# Mutating a nanobody against a Peptoniphilus ACT domain-containing protein

The target is an ACT domain-containing protein from Peptoniphilus.

Target sequence: MKAVINIVGKDKVGIVHKSTGLLVKYGINIVDINQTIIDGYFNMIMIVDISKMSGSFDDLIHDYGKLEREIEVKIKVMHEDIFNAMHII

Starting nanobody, numbered sequentially along the chain: QVQLQESGGGLVQAGGSLRLSCAASGRTSGILTMGWFRQAPGTEREFVAAISAPGTYTYYADSVKGRFTISIDKAKNTVYLQMNSLKPEDTAVYYCAALALRRSGSGHIYWGQGTQVTVSS

The predicted pose of the binder on its target:
């Protein structure tokens, strides 16, 4: 069971360290991570394993929403089932 | 790989203090965050505290805020948990954790073996 976390903004250091701190809080491993920088915007996409997370997925979404506001970035959190149901590659 | 070695556990009276340490070794350059979890018998493992590798961001479970302090010595890749005003309900096995990136682009949480903390009445 997986989720996709996409973060876009200019604060690369905050994005990397604060977002992965939340992963530790919930006991979540990173399956894959991709980072790109285009014209000063940092874009990070993580595929994470939520199969054994502590707490609820809703709590994780809430915490990333707080982070989005705190470091002024755009964060999208999507459960894999929603992604797979919408688009099959 | 990352290896984690905890120390500092033991028996303490209620109201007392303990300081836990966790030294990371191996491929430590990829460590992003270190932290502590605990598990009492018959319960699920629960989050206690975490700190970013640079030491700039900390996270605490509500149950320990104001009593526990997490810190890191970056030069030694060692995280500390100062536990003050201990209560019997703090009795648990405490596990060190580290989230580290691999060259493949994956990130894995590595766990220590745990250290017993027992708080007596």
């Amino acid at each position: 069971m997986k989720a996709v976390i996409n973060i876009v903004g200019k604060d690369k250091v905050g994005i990397v360290h604060k977002s992965t701190g939340l992963l530790v809080k919930y006991g979540i491993n990173i399956v894959d991570i991709n980072q790109t920088i285009i014209d000063g915007y940092f874009n990070m996409i993580m595929i994470v394993d939520i199969s054994k997370m502590s707490g609820s997925f809703d709590d994780l979404i809430h915490d990333y929403g707080k982070l989005e506001r705190e470091i002024e970035v755009k964060i999208k959190v999507m459960h894999e089932d929603i992604f797979n149901a919408m688009h099959i590659i | 790989q990352v290896q984690l070695q905890e120390s500092g556990g033991g028996l303490v009276q209620a109201g007392g203090s303990l300081r836990l340490s966790c030294a990371a070794s191996g491929r430590t350059s990829g460590i992003l965050t270190m932290g502590w979890f605990r598990q009492a018998p018959g319960t699920e493992r629960e989050f206690v505290a975490a700190i970013s590798a640079p030491g700039t961001y900390t996270y605490y479970a509500d149950s320990v805020k104001g009593r526990f302090t997490i810190s890191i010595d970056k030069a030694k890749n060692t995280v500390y948990l100062q536990m003050n005003s201990l209560k019997p309900e703090d009795t648990a096995v405490y596990y060190c954790a580290a989230l580290a990136l691999r060259r493949s682009g994956s990130g894995h949480i590595y766990w220590g073996q745990g250290t017993q903390v027992t708080v007596s009445s």

All structures and binding effects here are computational predictions, and none is measured experimentally.

## Serine 52 to tryptophan

The starting nanobody is our baseline, the best design so far. Its Ser52, in the CDR2 loop, rests against target His17. Mutating it to tryptophan is predicted to weaken binding, so the baseline stands.

Trp52 adds a hydrogen bond to His17, but binder Pro54 and Tyr57 lose touch with that histidine, and binder Gly105 loses its backbone hydrogen bond to target Ile33. The bulky ring probably displaces its neighbours.

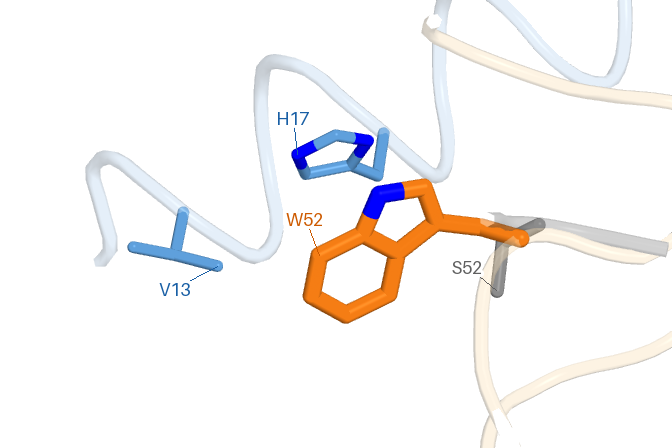
Serine 52 to tryptophan near target Val13 and His17, with the old side chain gray, the new one orange and target residues blue. The close-ups each come from a single predicted structure, whose polar contacts are dashed; the discussion ignores those that don't recur across predictions.

## Serine 104 to lysine

Binder Ser104, in CDR3, only grazes target Asp32. The design carrying lysine here matches the baseline in predicted binding and is not kept.

Lysine could in principle pair with aspartate, but Lys104 makes no lasting contact with the target, so its charge apparently goes unused.

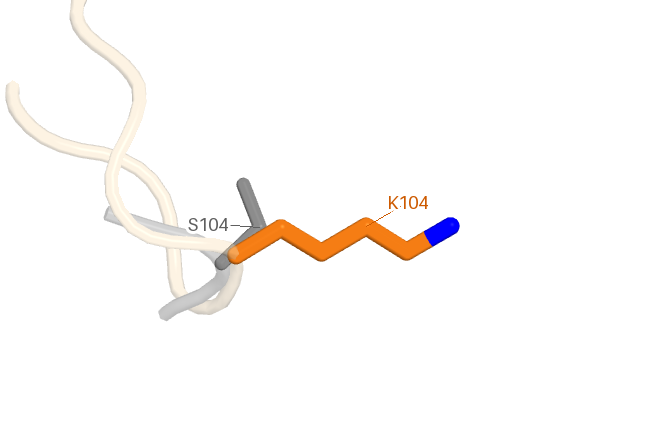
Serine 104 to lysine, with no target residue near enough to draw.

## Tyrosine 57 to phenylalanine

In CDR2, binder Tyr57 lies against target His17 and Lys18. Per the model, changing it to phenylalanine leaves affinity about the same, and tyrosine stays.

Phe57 keeps those contacts and also reaches target Val13 and Gly14. The hydroxyl seems dispensable, and the broader contact brings no clear gain.

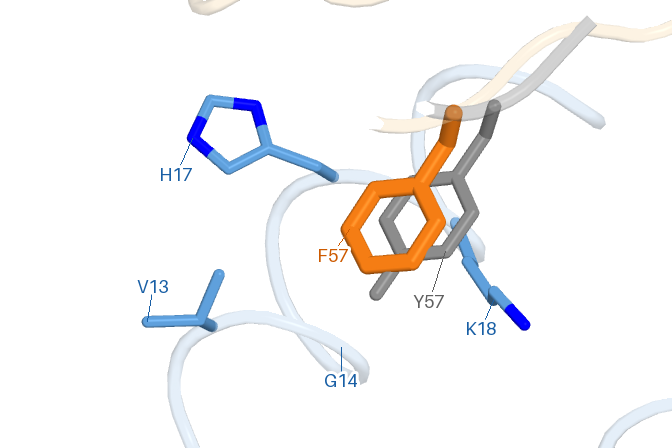
Tyrosine 57 to phenylalanine beside target Val13, Gly14, His17 and Lys18.

## Leucine 99 to asparagine

Binder Leu99, in CDR3, presses against Thr20 and Val24 on a target helix. With asparagine in its place, the nanobody is expected to bind far more loosely, so leucine stays.

The model finds no reliable binding arrangement. A polar amide is probably a poor substitute on this largely nonpolar patch, where it would shed water without finding good hydrogen-bond partners.

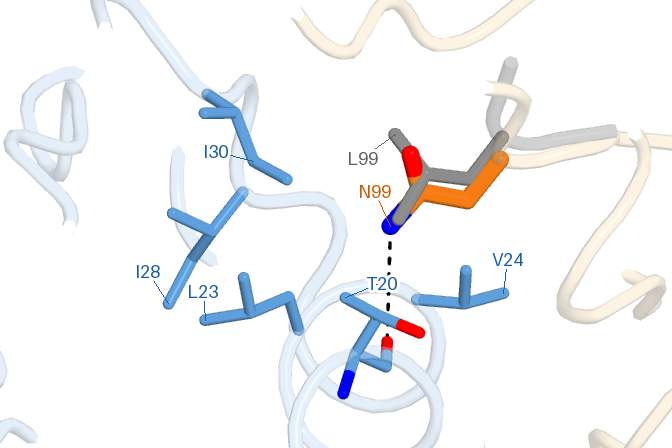
Leucine 99 to asparagine among target Thr20, Leu23, Val24, Ile28 and Ile30.

## Serine 104 to threonine

We return to binder Ser104 and its glancing contact with target Asp32. Threonine here makes for an essentially unchanged binder in the prediction, and the baseline holds.

Thr104 also just brushes Asp32. Together with the lysine design, this suggests that the side chain contributes little.

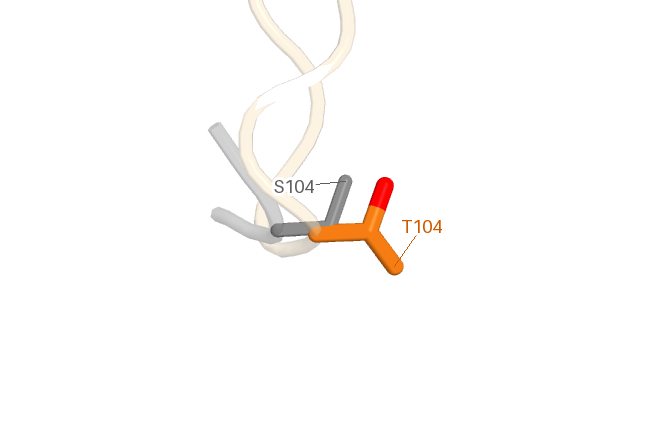
Serine 104 to threonine, with no target residue within drawing range.

## Isoleucine 109 to tyrosine

Binder Ile109, in CDR3, sits against target Gly27 and Ile28 and makes a backbone hydrogen bond to Asn29. Mutation to tyrosine is predicted to weaken binding greatly and is dropped.

No dependable complex emerges. A large, flat ring may not fit where the compact isoleucine meets this turn in the target chain.

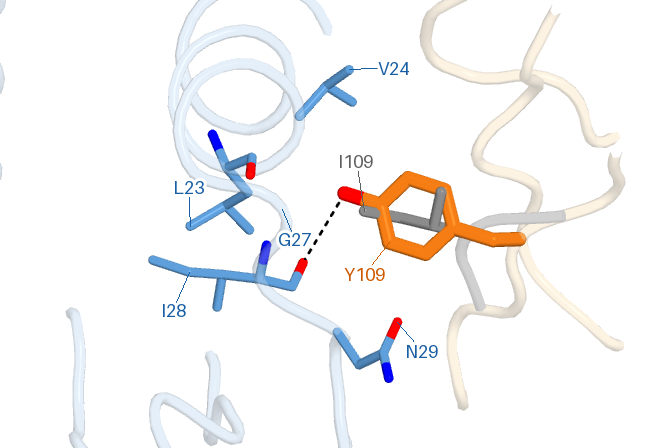
Isoleucine 109 to tyrosine near target Leu23, Val24, Gly27, Ile28 and Asn29.

## Glycine 105 to asparagine

Binder Gly105, in CDR3, forms a backbone-to-backbone hydrogen bond with Ile33 on a target strand. The design carrying asparagine here outperforms the baseline in predicted binding and becomes the new baseline.

Asn105 keeps that bond and adds no partner, so the contacts do not explain the gain. One possibility is that replacing flexible glycine steadies the loop against the strand.

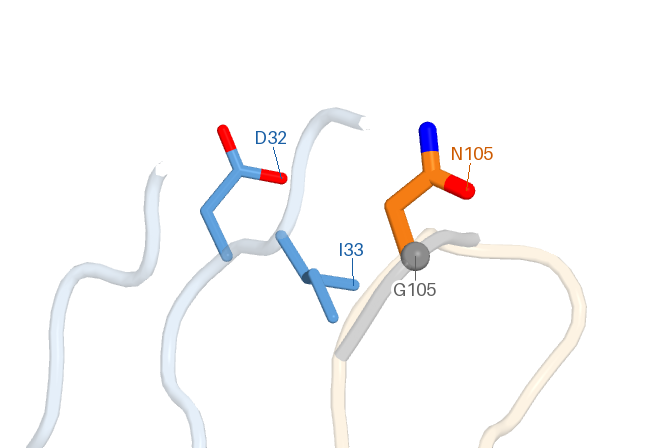
Glycine 105 to asparagine beside target Asp32 and Ile33.

## Leucine 99 to proline

Binder Leu99 covers target Thr20 and Val24. Per the model, proline here probably lowers affinity sharply, and the mutation is discarded.

The model cannot settle on a bound position. Proline is nonpolar, but it is short and constrains the backbone. With the asparagine result, this suggests that the site needs both leucine's reach and its hydrophobicity.

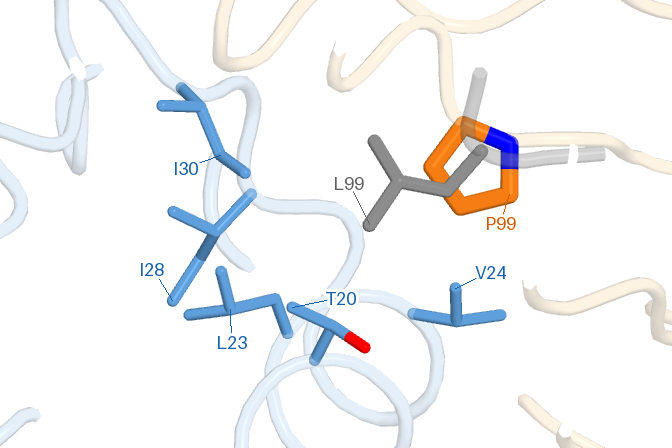
Leucine 99 to proline, overlaid on the earlier design's pose, with target Thr20, Leu23, Val24, Ile28 and Ile30.

## Isoleucine 109 to histidine

Binder Ile109 touches target Gly27 and Ile28, with a backbone hydrogen bond to Asn29. With histidine substituted, the nanobody is expected to bind more loosely, so isoleucine stays.

His109 keeps these contacts and adds a hydrogen bond to Asn29, while binder Leu99 reaches target Leu23. These additions do not explain a loss. Perhaps the polar ring fits less comfortably, and its new bond merely replaces one with water.

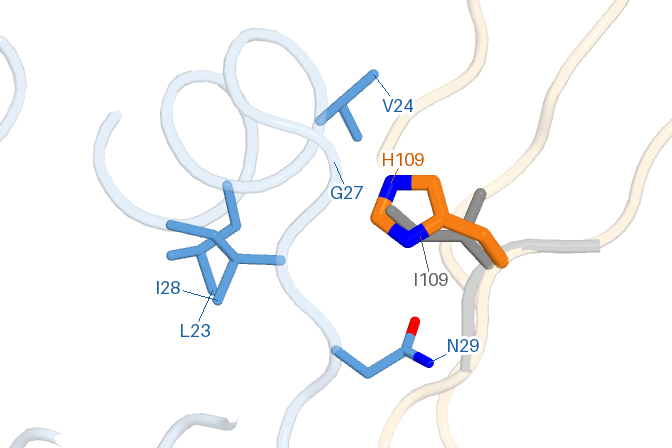
Isoleucine 109 to histidine near target Leu23, Val24, Gly27, Ile28 and Asn29.

## Glycine 107 to glutamine

Binder Gly107, in CDR3, hydrogen-bonds backbone to backbone with target Ile30. Glutamine here makes for a much worse predicted binder and is not carried forward.

The complex can no longer be modelled with confidence. Glycine lets backbones approach closely and adopts angles that other residues resist, and this pairing may depend on either property.

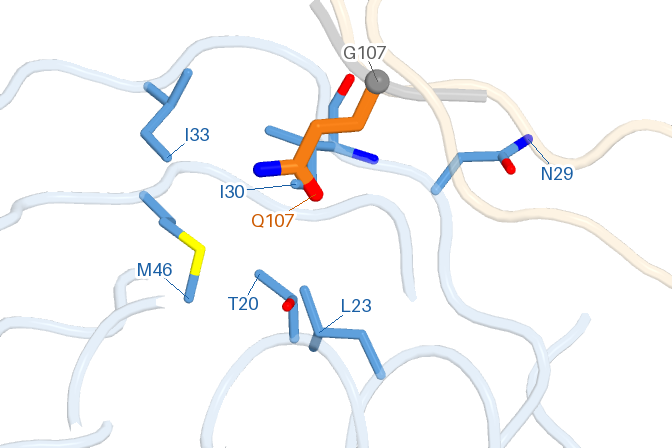
Glycine 107 to glutamine, overlaid on the earlier design's pose, with target Thr20, Leu23, Asn29, Ile30, Ile33 and Met46.

## Isoleucine 109 to tryptophan

Binder Ile109 meets the target at Gly27, Ile28 and Asn29. Mutation to tryptophan is predicted to weaken binding severely, leaving the baseline in place.

As with tyrosine, no trustworthy binding arrangement appears. Both large rings fare worse than the smaller histidine, which points to limited room.

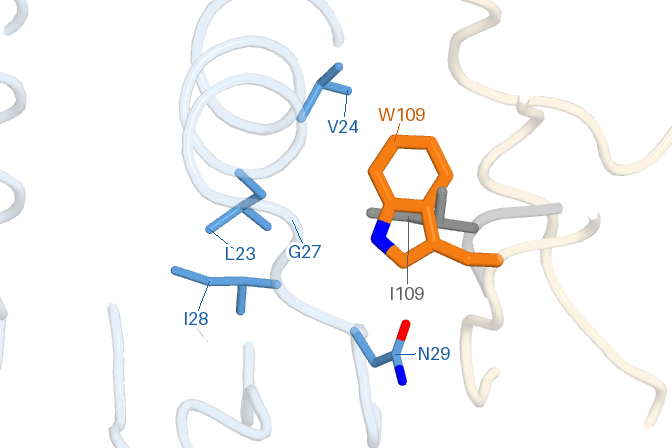
Isoleucine 109 to tryptophan near target Leu23, Val24, Gly27, Ile28 and Asn29.

## Isoleucine 109 to leucine

Now binder Ile109, against target Gly27, Ile28 and Asn29, is exchanged for its isomer. The leucine design underperforms the baseline in predicted binding and is set aside.

Leu109 retains Gly27 and the backbone bond to Asn29 but loses Ile28. Since size and hydrophobicity hardly change, shape probably matters too: isoleucine branches closer to the backbone.

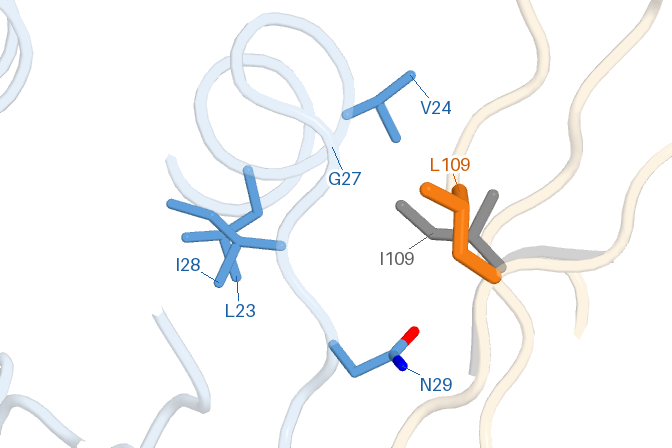
Isoleucine 109 to leucine near target Leu23, Val24, Gly27, Ile28 and Asn29.

## Proline 54 to isoleucine

Binder Pro54, in CDR2, leans on target His17. Per the model, isoleucine here probably boosts affinity, and it joins Asn105 in the baseline.

Ile54 still touches His17, and binder Leu99 now also reaches target Leu23. Removing proline's backbone constraint may let the nanobody seat better, although the contacts alone do not establish a cause.

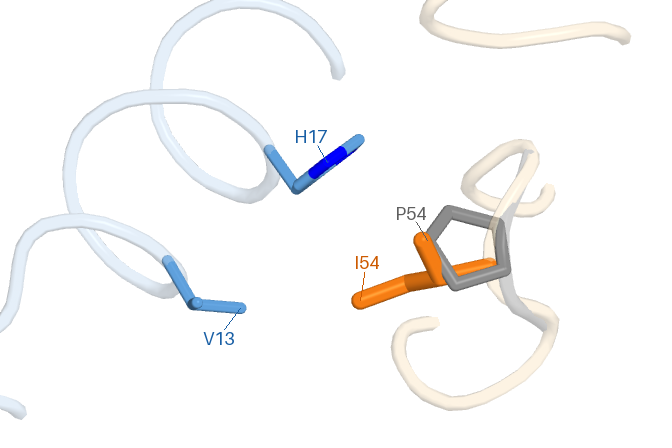
Proline 54 to isoleucine beside target Val13 and His17.

## Tyrosine 57 to methionine

In the current baseline, binder Tyr57 contacts target Gly14, His17 and Lys18. With methionine there, the nanobody is expected to bind more tightly, and this design becomes the baseline.

Met57 lies against target Lys18 and Glu70. In CDR1, binder Leu32 gains contact with target His17, and binder Thr33 forms hydrogen bonds to target Thr20 and the backbone of Gly21. Phenylalanine gave no gain, so trading the rigid ring for a slender, flexible chain may be what lets CDR1 settle onto the helix.

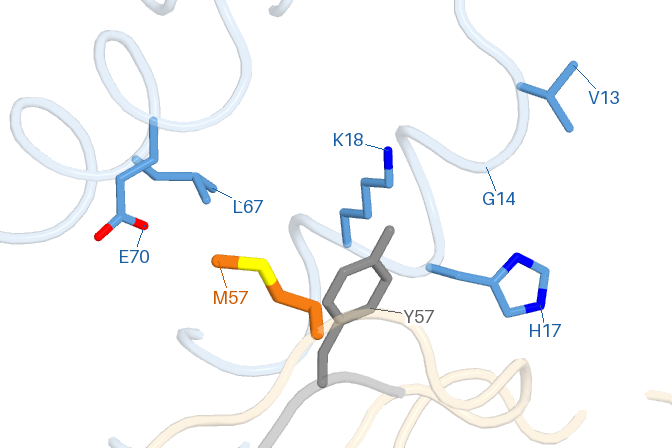
Tyrosine 57 to methionine among target Val13, Gly14, His17, Lys18, Leu67 and Glu70.

## Leucine 32 to serine

Binder Leu32, in CDR1, now nestles against target Val16, His17 and Thr20. Serine here makes for a far worse binder in the prediction, so leucine stays.

Ser32 makes a backbone hydrogen bond to His17, but the packing disappears. A small polar side chain probably cannot cover this stretch of helix.

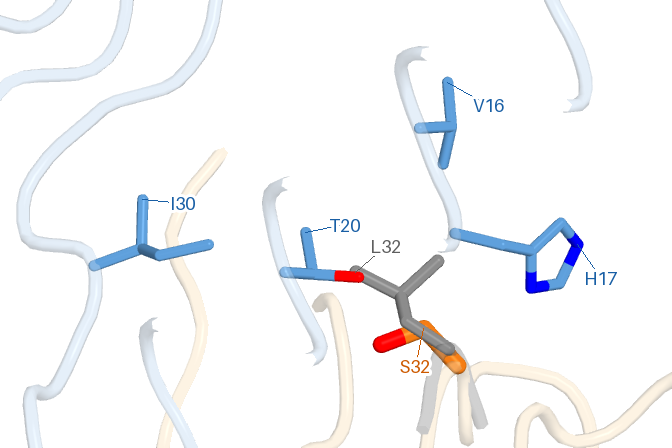
Leucine 32 to serine near target Val16, His17, Thr20 and Ile30.

## Leucine 32 to tyrosine

Binder Leu32 again starts against target Val16, His17 and Thr20. Mutation to tyrosine is predicted to weaken binding and is not kept.

Tyr32 touches the same residues, so contacts alone do not explain the drop. The loss is milder than with serine, suggesting that covering the patch matters and that leucine's shape does it better.

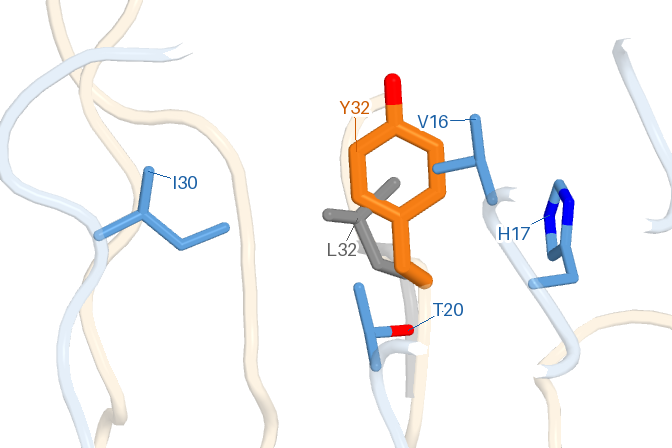
Leucine 32 to tyrosine near target Val16, His17, Thr20 and Ile30.

## Isoleucine 54 to asparagine

Binder Ile54 rests on target His17. The design carrying asparagine here roughly matches the baseline in predicted binding, and isoleucine stays.

Asn54 also rests on His17. Because a polar residue serves about as well, the earlier gain probably owes more to removing proline than to adding hydrophobicity.

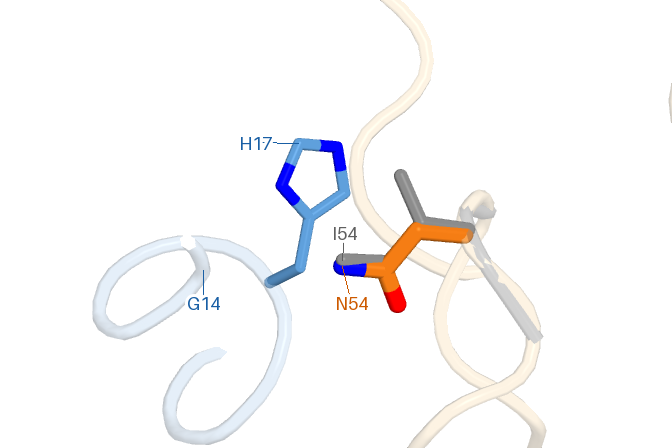
Isoleucine 54 to asparagine beside target Gly14 and His17.

## Tyrosine 59 to glutamate

Binder Tyr59, in CDR2, hydrogen-bonds to the backbone of target Lys18 and lies over Gly21 and Leu22. Per the model, glutamate here probably lowers affinity steeply, so tyrosine stays.

Glu59 scarcely reaches Leu22 and loses the other contacts. Binder Leu32 and Met57 shift their contacts, Thr33 loses its bond to target Gly21, and Leu99 leaves target Leu23. Glutamate offers neither a ring to cover the helix nor a hydroxyl to donate a hydrogen bond, which likely unsettles the wider interface.

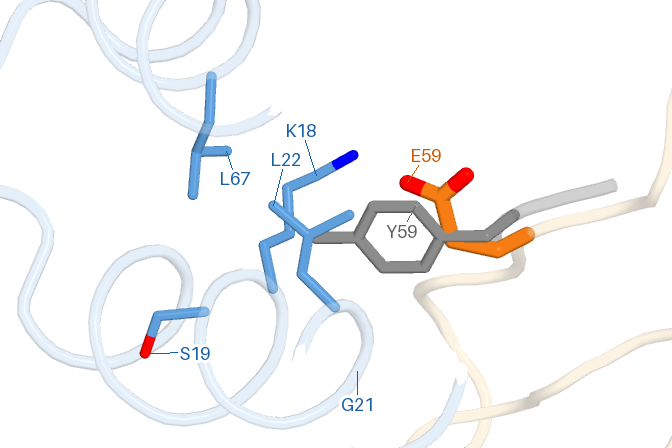
Tyrosine 59 to glutamate near target Lys18, Ser19, Gly21, Leu22 and Leu67.

## The resulting design

The best design combines glycine 105 to asparagine, proline 54 to isoleucine and tyrosine 57 to methionine. It is predicted to bind far better than the starting nanobody, with a confidently modelled interface.

Final sequence: QVQLQESGGGLVQAGGSLRLSCAASGRTSGILTMGWFRQAPGTEREFVAAISAIGTMTYYADSVKGRFTISIDKAKNTVYLQMNSLKPEDTAVYYCAALALRRSNSGHIYWGQGTQVTVSS

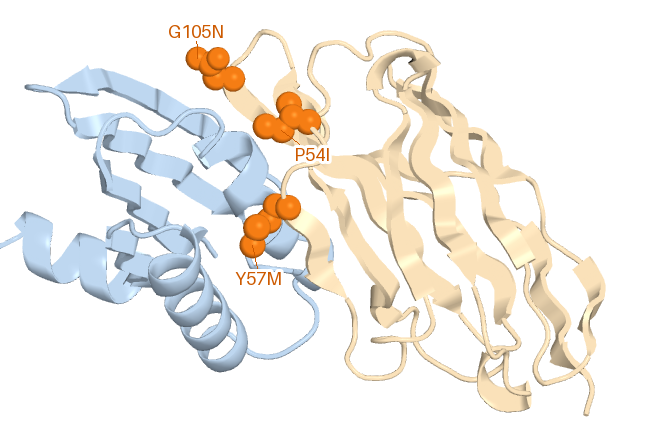
The whole final complex, with the target pale blue, the binder pale orange and side chains that differ from the start as orange spheres.

## What this target wants

The predictions favor close, mostly nonpolar coverage of the target helix from Val16 to Lys25. On the binder, that means leucines at 32 and 99, and tyrosine at 59 for its ring and hydrogen bond. Binder Thr33 and the framework residues Phe37 and Phe47 also contact this helix, though their importance is untested.

They also favor backbone hydrogen bonds from CDR3 to target Asn29, Ile30 and Ile33, with isoleucine at binder position 109, glycine at 107 and asparagine at 105. In CDR2, they favor a small residue at 52, isoleucine or asparagine at 54, and flexible methionine at 57. Position 104 seems tolerant.

The changes they disfavor are large rings at binder positions 32, 52 and 109, polar replacements at 32, 99 and 109, proline at 99, glutamine at 107 and glutamate at 59. An added hydrogen bond is no guarantee of better predicted binding when it comes with a side chain that fits less well.